# Minibinder variants against anthranilate 1,2-dioxygenase

The target is anthranilate 1,2-dioxygenase from Alphaproteobacteria.

Target sequence: MGSSLQLDRDLILRLRIDALFADYIHCIDEDRLEDWPDFFTKDARYHIITRENYDLNLPVALIYCDGRGMFEDRISALREANIFEPHVYCHMVSAIKIIDTNKDDTRTQSNFSVTRTMPDGEMTTFLCGKTLDTIMEVDGELKFKERRVILDSRRIDTLLVIPV

Starting binder: SYYYLMLMNILVIKVLMNAPPELFQEAVRIFEEAKARFEAGEDGEELLQEFVDRLEEFVRENPGFIEDPEEALRFLERFR

A model of the two together, with the target as the first chain:
């Protein structure tokens, strides 16, 4: 049985993590991509990896940002390269599980799916998978130190360049 | 600045949509080679041009595994 203070701290941490995820996915779905890097620490890592490569422990990632400069430059490059993409995304995140909590950081695993709505109104499940996140506090705010997106689908759509 | 490096990464993803895992991994390996050369100090814009050449060749050699090879080639031409 944990102390009452420890339980309170655990519940507050869970609520703060839930708020981080909510702010993150709304930022992306509302196309506020210039704000996306601010969800990460200065030295953060962001990788998108297929389930096969992750299971085989292969070092190959579809998308790779390492350090704040790469996050910022990715959004700049995206705004230049990603034309004629009038799609609407809806992220659905669930089953956020706290795997481990240290004094320095918290590790989580979550499920996600992304629905894409095309200009003609067709809606499809665009992505499905898991995220493995390392979260830490910087100046009173939770931020991602590492985010690994593990895709279950072997089919990669061109619109995957949008952050997940 | 990582702008050209990030652009090369976006090009790989947009060109190789729906490719079998083996082909996509080979293209990502080509990107990783360009990344290593960039980190070693080579010019990003020159690397982009070389990367576009290699990616166009990859598209032409593997048209059956790319959803729309002609669209991919037209898209890549924008970055020359």
């Amino acid at each position: 049985m944990g102390s009452s203070l420890q339980l309170d701290r655990d519940l507050i941490l869970r609520l703060r993590i839930d708020a981080l995820f909510a702010d993150y996915i709304h930022c992306i779905d509302e196309d506020r991509l210039e704000d996306w890097p601010d969800f990460f620490t200065k030295d953060a890592r962001y990788h998108i990896i297929t389930r096969e490569n992750y299971d085989l422990n292969l070092p190959v990632a579809l998308i790779y940002c390492d350090g704040r400069g790469m996050f910022e430059d990715r959004i700049s490059a995206l705004r230049e390269a990603n034309i004629f993409e009038p799609h609407v995304y809806c992220h659905m995140v669930s089953a956020i599980k706290i795997i481990d909590t240290n004094k320095d950081d918290t590790r989580t695993q979550s499920n996600f799916s992304v629905t894409r709505t095309m200009p003609d109104g067709e809606m499809t499940t665009f992505l499905c998978g898991k995220t493995l996140d390392t979260i830490m506090e910087v100046d009173g705010e939770l931020k991602f130190k590492e985010r690994r997106v593990i895709l279950d689908s072997r089919r990669i759509d061109t619109l995957l360049v949008i952050p997940v | 600045s990582y702008y050209y490096l990030m652009l090369m990464n976006i090009l790989v993803i947009k060109v190789l949509m729906n490719a079998p895992p083996e082909l996509f991994q080979e293209a990502v390996r080509i990107f990783e080679e360009a990344k290593a050369r960039f980190e070693a100090g080579e010019d990003g814009e020159e690397l982009l041009q070389e990367f576009v050449d290699r990616l166009e060749e990859f598209v032409r050699e593997n048209p059956g595994f790319i959803e729309d090879p002609e669209e991919a080639l037209r898209f890549l031409e924008r970055f020359r």

Every structure here, and the effect of every mutation, is a computed prediction rather than a measurement.

## The binder's C-terminal helix

With R78→M in the binder, predicted binding stays level, so the starting design remains the incumbent, the best design so far. Arginine packs against target I83, and methionine does the same. This suggests that the contact uses the greasy stem of the side chain and can do without its charge.

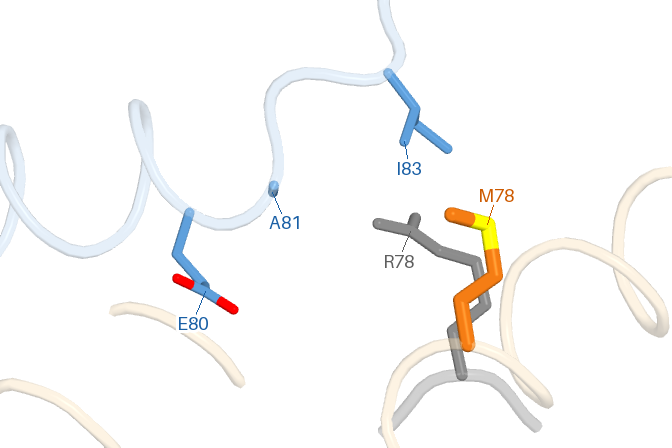
R78→M beside target E80, A81 and I83, with the old side chain gray, the new one orange and target residues blue. The close-ups each come from a single predicted structure, whose polar contacts are dashed; only those that persist from model to model count as bonds in the text.

## The first helix and its flanking loops

Y2→M appears unfavorable to predicted binding and is dropped. The binder's tyrosine lies against target G69, M70 and D73, and its backbone hydrogen-bonds to D73. A flat ring may cover the surface at that glycine better than a flexible chain, though the variant cannot be placed reliably enough to check.

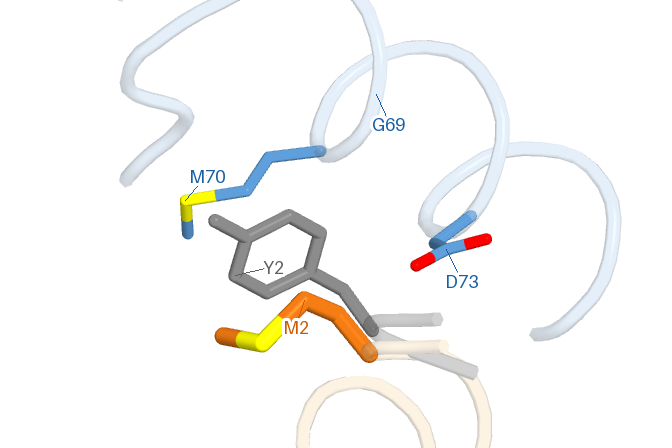
Y2→M near target G69, M70 and D73.

With Y3→I, the binder underperforms the incumbent in the prediction. Y3 also hydrogen-bonds to target D73 through its backbone, and it rests along S76, A77 and E80. Isoleucine's position is uncertain, but a short, branched side chain probably cannot cover that stretch of helix as tyrosine does.

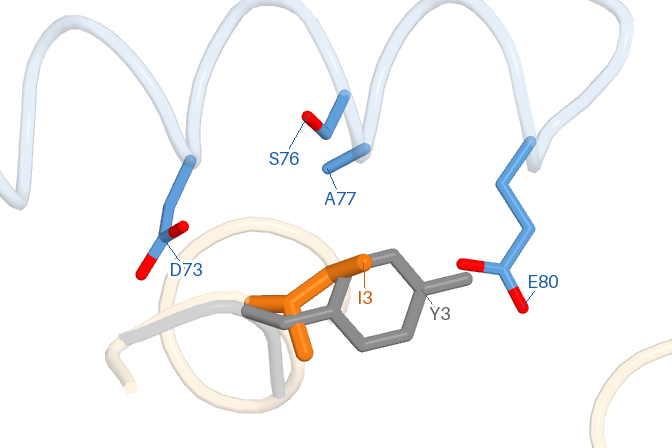
Y3→I near target D73, S76, A77 and E80.

The thing to know about L7→E with M17→Q is that the pair greatly weakens the predicted interaction. Binder L7 sits on target A77, and M17 on D157 and T158. Putting a carboxylate against an alanine methyl could be costly, but with two mutations and no trustworthy model of the complex, I cannot divide the blame.

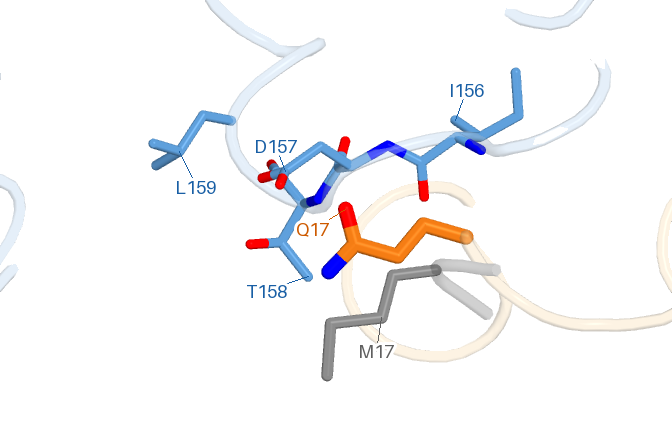
M17→Q, laid onto the earlier design's pose, near target I156, D157, T158 and L159.

## The second helix and the C-terminal helix

Once K35→V is introduced, the binder is predicted to be neither tighter nor weaker, and the incumbent stays. The lysine packs against target Y64, which valine only grazes, while small gains and losses appear elsewhere. The lysine's contact seems dispensable.

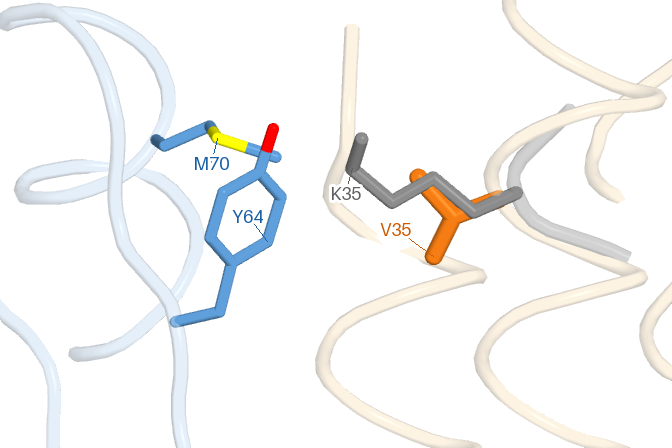
K35→V near target Y64 and M70.

Against the target, R78→S makes for a worse predicted binder and is discarded. The variant has no dependable pose, but serine is probably too short to reach target I83. Since methionine is tolerated here, the likely requirement is a long side chain with some nonpolar surface.

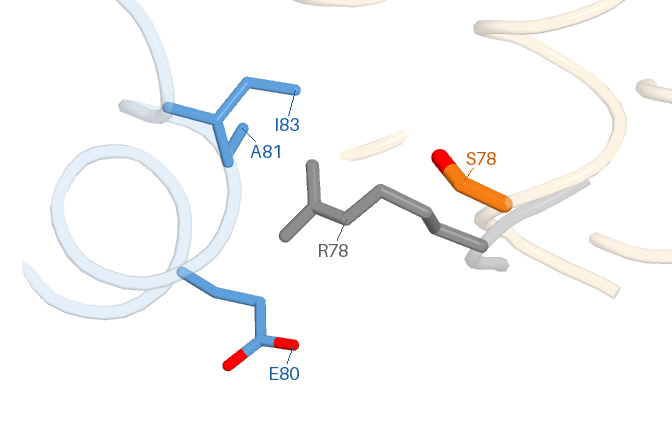
R78→S near target E80, A81 and I83.

## The core of the interface

With Y2→R, M6→W and N18→Y together, predicted binding falls steeply. Besides Y2's contacts, the binder stands to lose M6's fit against target M70, D73 and R74, and N18's hold on R155 and I156. Tryptophan may be too bulky at position 6, but the complex is too uncertain to show it, and any of the three could contribute.

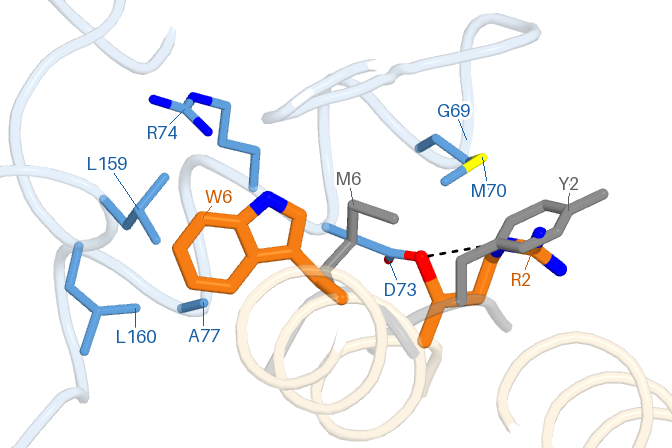
M6→W and Y2→R near target G69, M70, D73, R74 and A77.

Y3→H with I10→Q seems strongly unfavorable to computed binding. In the incumbent, I10 nestles among target A77, L78 and V161, a hydrophobic patch that should suit a polar amide poorly. Histidine also shrinks the ring at binder position 3. No reliable pose emerges, and the two effects cannot be separated.

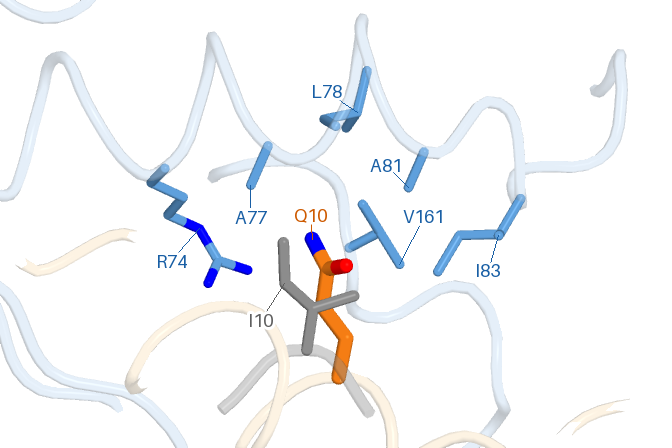
I10→Q among target R74, A77, L78, A81, I83 and V161.

## Around target A81

With F75→Y, the binder outperforms the incumbent in the prediction and takes its place. Phenylalanine hardly reaches target A81, whereas tyrosine hydrogen-bonds to its backbone. A81 ends a helix, where carbonyls often lack partners, so the added hydroxyl plausibly explains the gain. Binder F24 also picks up a contact with target I156.

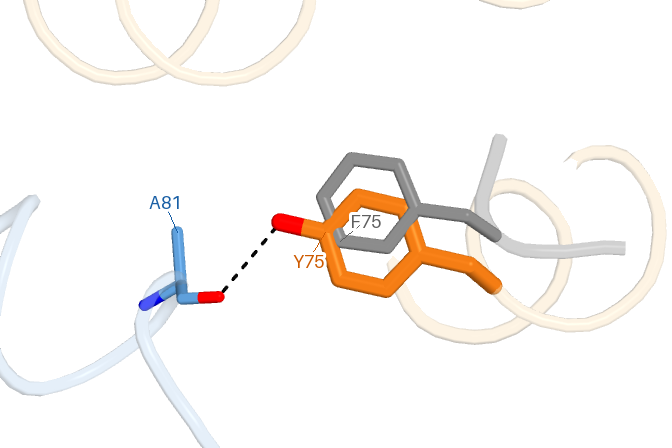
F75→Y beside target A81.

## Along the first helix and into the following loop

Y3→F weakens the predicted interaction and is not kept. Phenylalanine retains the backbone hydrogen bond to target D73 and the packing on S76 and A77, and adds E80, although binder L7 slips off A77. These contacts do not really explain the loss. The hydroxyl seems to matter even without a visible hydrogen bond of its own.

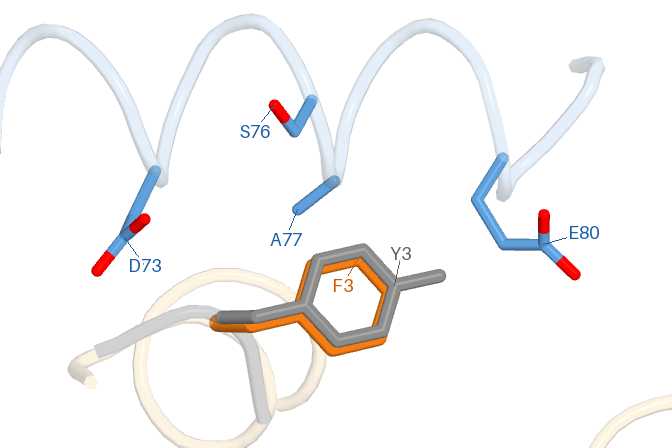
Y3→F near target D73, S76, A77 and E80.

Once Y3→F and N9→E are introduced together, the binder is predicted to be much weaker. Binder N9 hydrogen-bonds to both target R74 and the backbone of L62. Glutamate forms a salt bridge with R74 but gives up L62, and binder N18 loses its backbone bond to target I156. Since Y3→F alone costs less, N9→E probably adds to the damage, perhaps because a carboxylate cannot donate a hydrogen bond as an amide can.

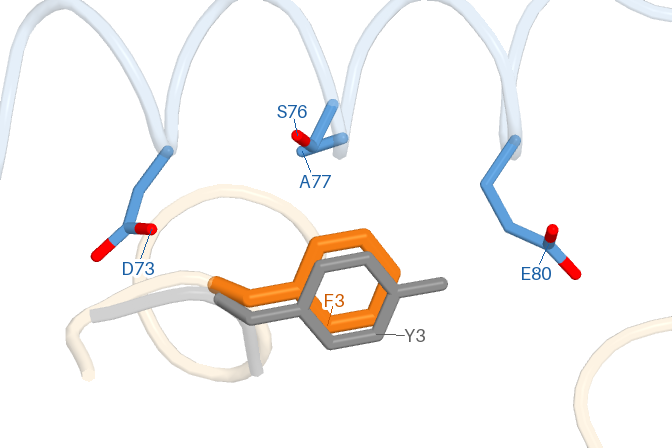
Y3→F, from the variant with N9→E, near target D73, S76, A77 and E80.

The combination of M17→S, P20→D and Q25→R makes for a better predicted binder, and all three enter the incumbent. Serine sits against target D157 and T158, where methionine in the preceding design touches only T158. Neither proline nor aspartate at 20 makes a lasting contact. Q25 only brushes target N53 and V60, and R25 lands near target R154, a pairing of like charges that should not help. A small residue fitting closer at 17 is an appealing explanation, but no variant isolates it.

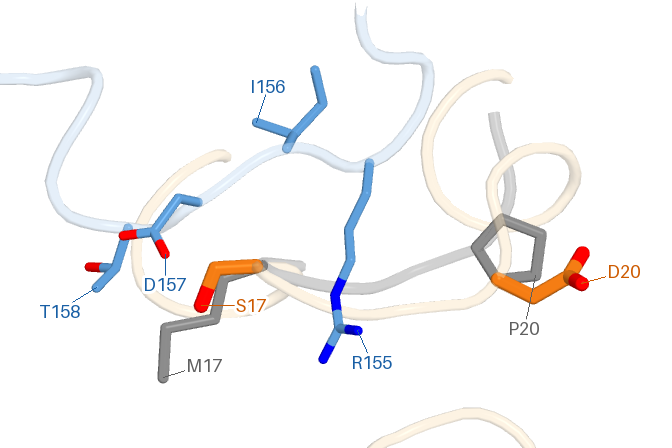
M17→S and P20→D near target R155, I156, D157 and T158.

## The edges of the interface

With L11→I and K35→A, predicted binding rises, and both are carried forward. Each actually sheds contact: position 11 loses its faint touch on target A81, and alanine at 35 only skims Y64. Elsewhere, binder K14 settles against target N82, and the backbones of N18 and A19 hydrogen-bond to target R155. The gain may come from a small reseating of the binder, with neither mutation creditable alone.

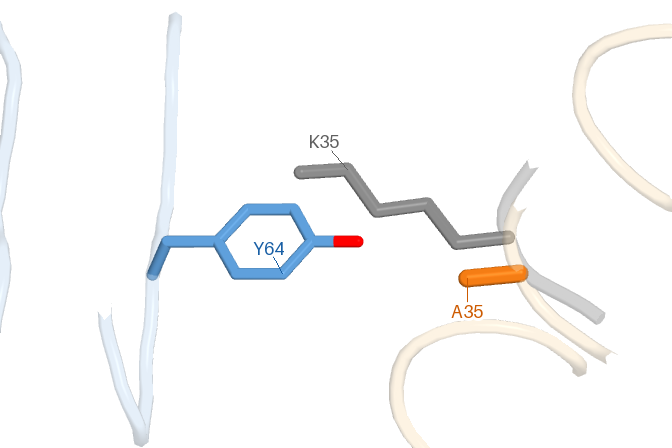
K35→A beside target Y64.

Placed in the new incumbent, Y3→T appears unfavorable to predicted binding. Threonine makes only glancing contact with target D73 and A77, losing the backbone hydrogen bond and the packing on S76. With isoleucine and phenylalanine also falling short, the position seems to want the whole tyrosine, ring and hydroxyl together.

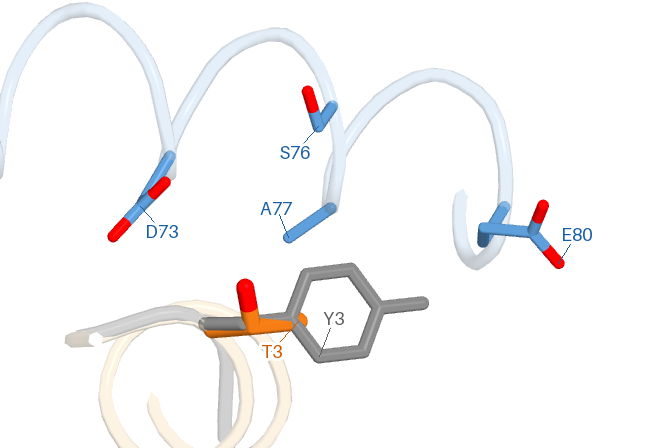
Y3→T near target D73, S76, A77 and E80.

With F79→W, the binder matches the incumbent in the prediction, and phenylalanine stays. Both rings rest on target A81, and the larger one also reaches E80. There is apparently room here, but little to gain by filling it.

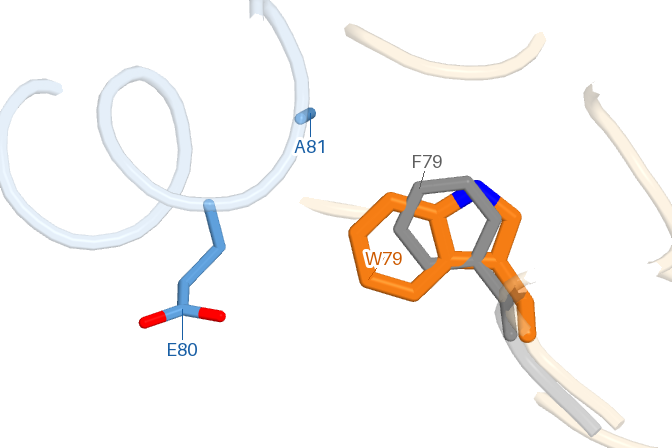
F79→W beside target E80 and A81.

## The hydrophobic patch and the surfaces beside it

Together, L7→M, I10→T and F79→W greatly weaken the predicted interaction. Methionine keeps leucine's contact with target A77 and adds E80, and tryptophan sits as it does alone, where it is neutral. The conspicuous change is at binder position 10: isoleucine touches target R74, A77, L78, A81 and V161, while threonine keeps only A81 and V161. I suspect that lost packing, though L7→M may contribute.

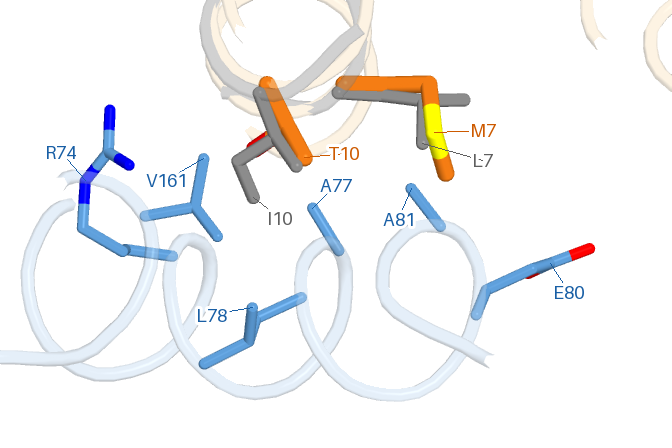
I10→T and L7→M near target R74, A77, L78, E80, A81 and V161.

Once S17→T, F31→L and E39→I are introduced, the binder is predicted to be far weaker. In the incumbent, S17 packs against target D157 and T158 and hydrogen-bonds to the T158 backbone. Threonine keeps none of this, and the neighboring backbone bonds to target R155 disappear too. Leucine at 31 loses phenylalanine's packing on target Y64, and isoleucine at 39 loses glutamate's slight touch there. Threonine's extra methyl may crowd the loop, but the loss at Y64 could matter as well.

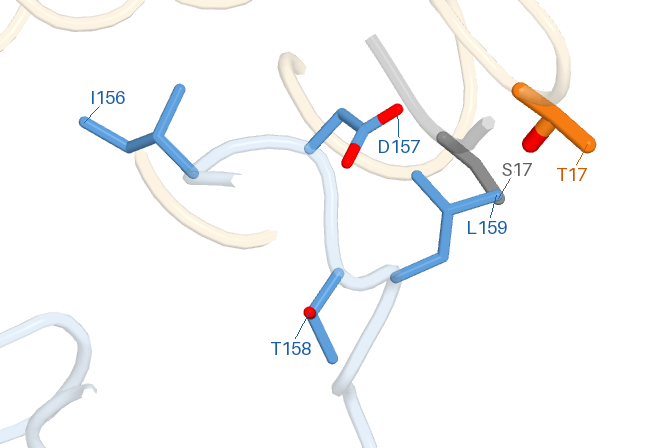
S17→T near target I156, D157, T158 and L159.

## What this target wants from a binder

The best design carries L11→I, M17→S, P20→D, Q25→R, K35→A and F75→Y. It is predicted to bind far better than the starting design, with a confidently modelled interface.

Final binder: SYYYLMLMNIIVIKVLSNADPELFREAVRIFEEAAARFEAGEDGEELLQEFVDRLEEFVRENPGFIEDPEEALRYLERFR

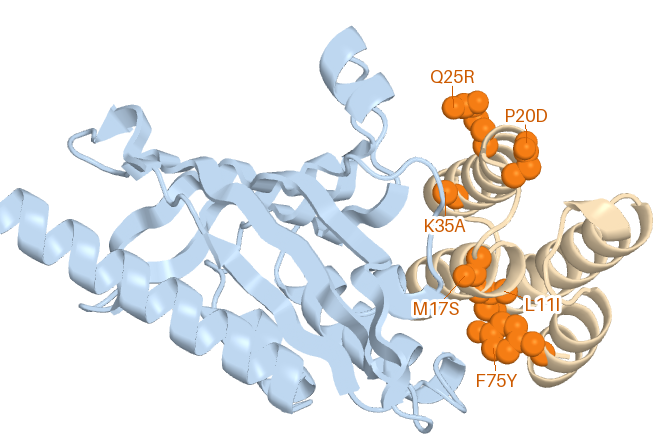
The final complex, with the target pale blue, the binder pale orange and side chains that differ from the start as orange spheres.

The predictions favor a binder helix laid along the target's helix from G69 to A81, with tyrosines at positions 2 and 3 and their backbones bonded to target D73. Hydrophobic side chains at 6, 7, 10 and 13 follow, with I10 central among target A77, L78 and V161. Asparagine at 9 links target R74 and the L62 backbone, and lysine at 14 meets target N82 and E85.

Beyond that helix, the favored design has serine at 17 and backbone hydrogen bonds from residues 18 and 19 to target R155 and I156. Its F24 packs on target L62 and I156, and F31 on Y64, while position 35 can be small. At the C-terminus, the predictions favor tyrosine at 75 for the target A81 backbone, a long side chain at 78 for I83, and an aromatic ring at 79.

They argue against replacing Y3, putting methionine at 2 or shortening 78 to serine. On the less certain evidence of combined mutations, they also disfavor polar residues at 10, acidic ones at 7 or 9, and disturbing the loop at 17 and 18.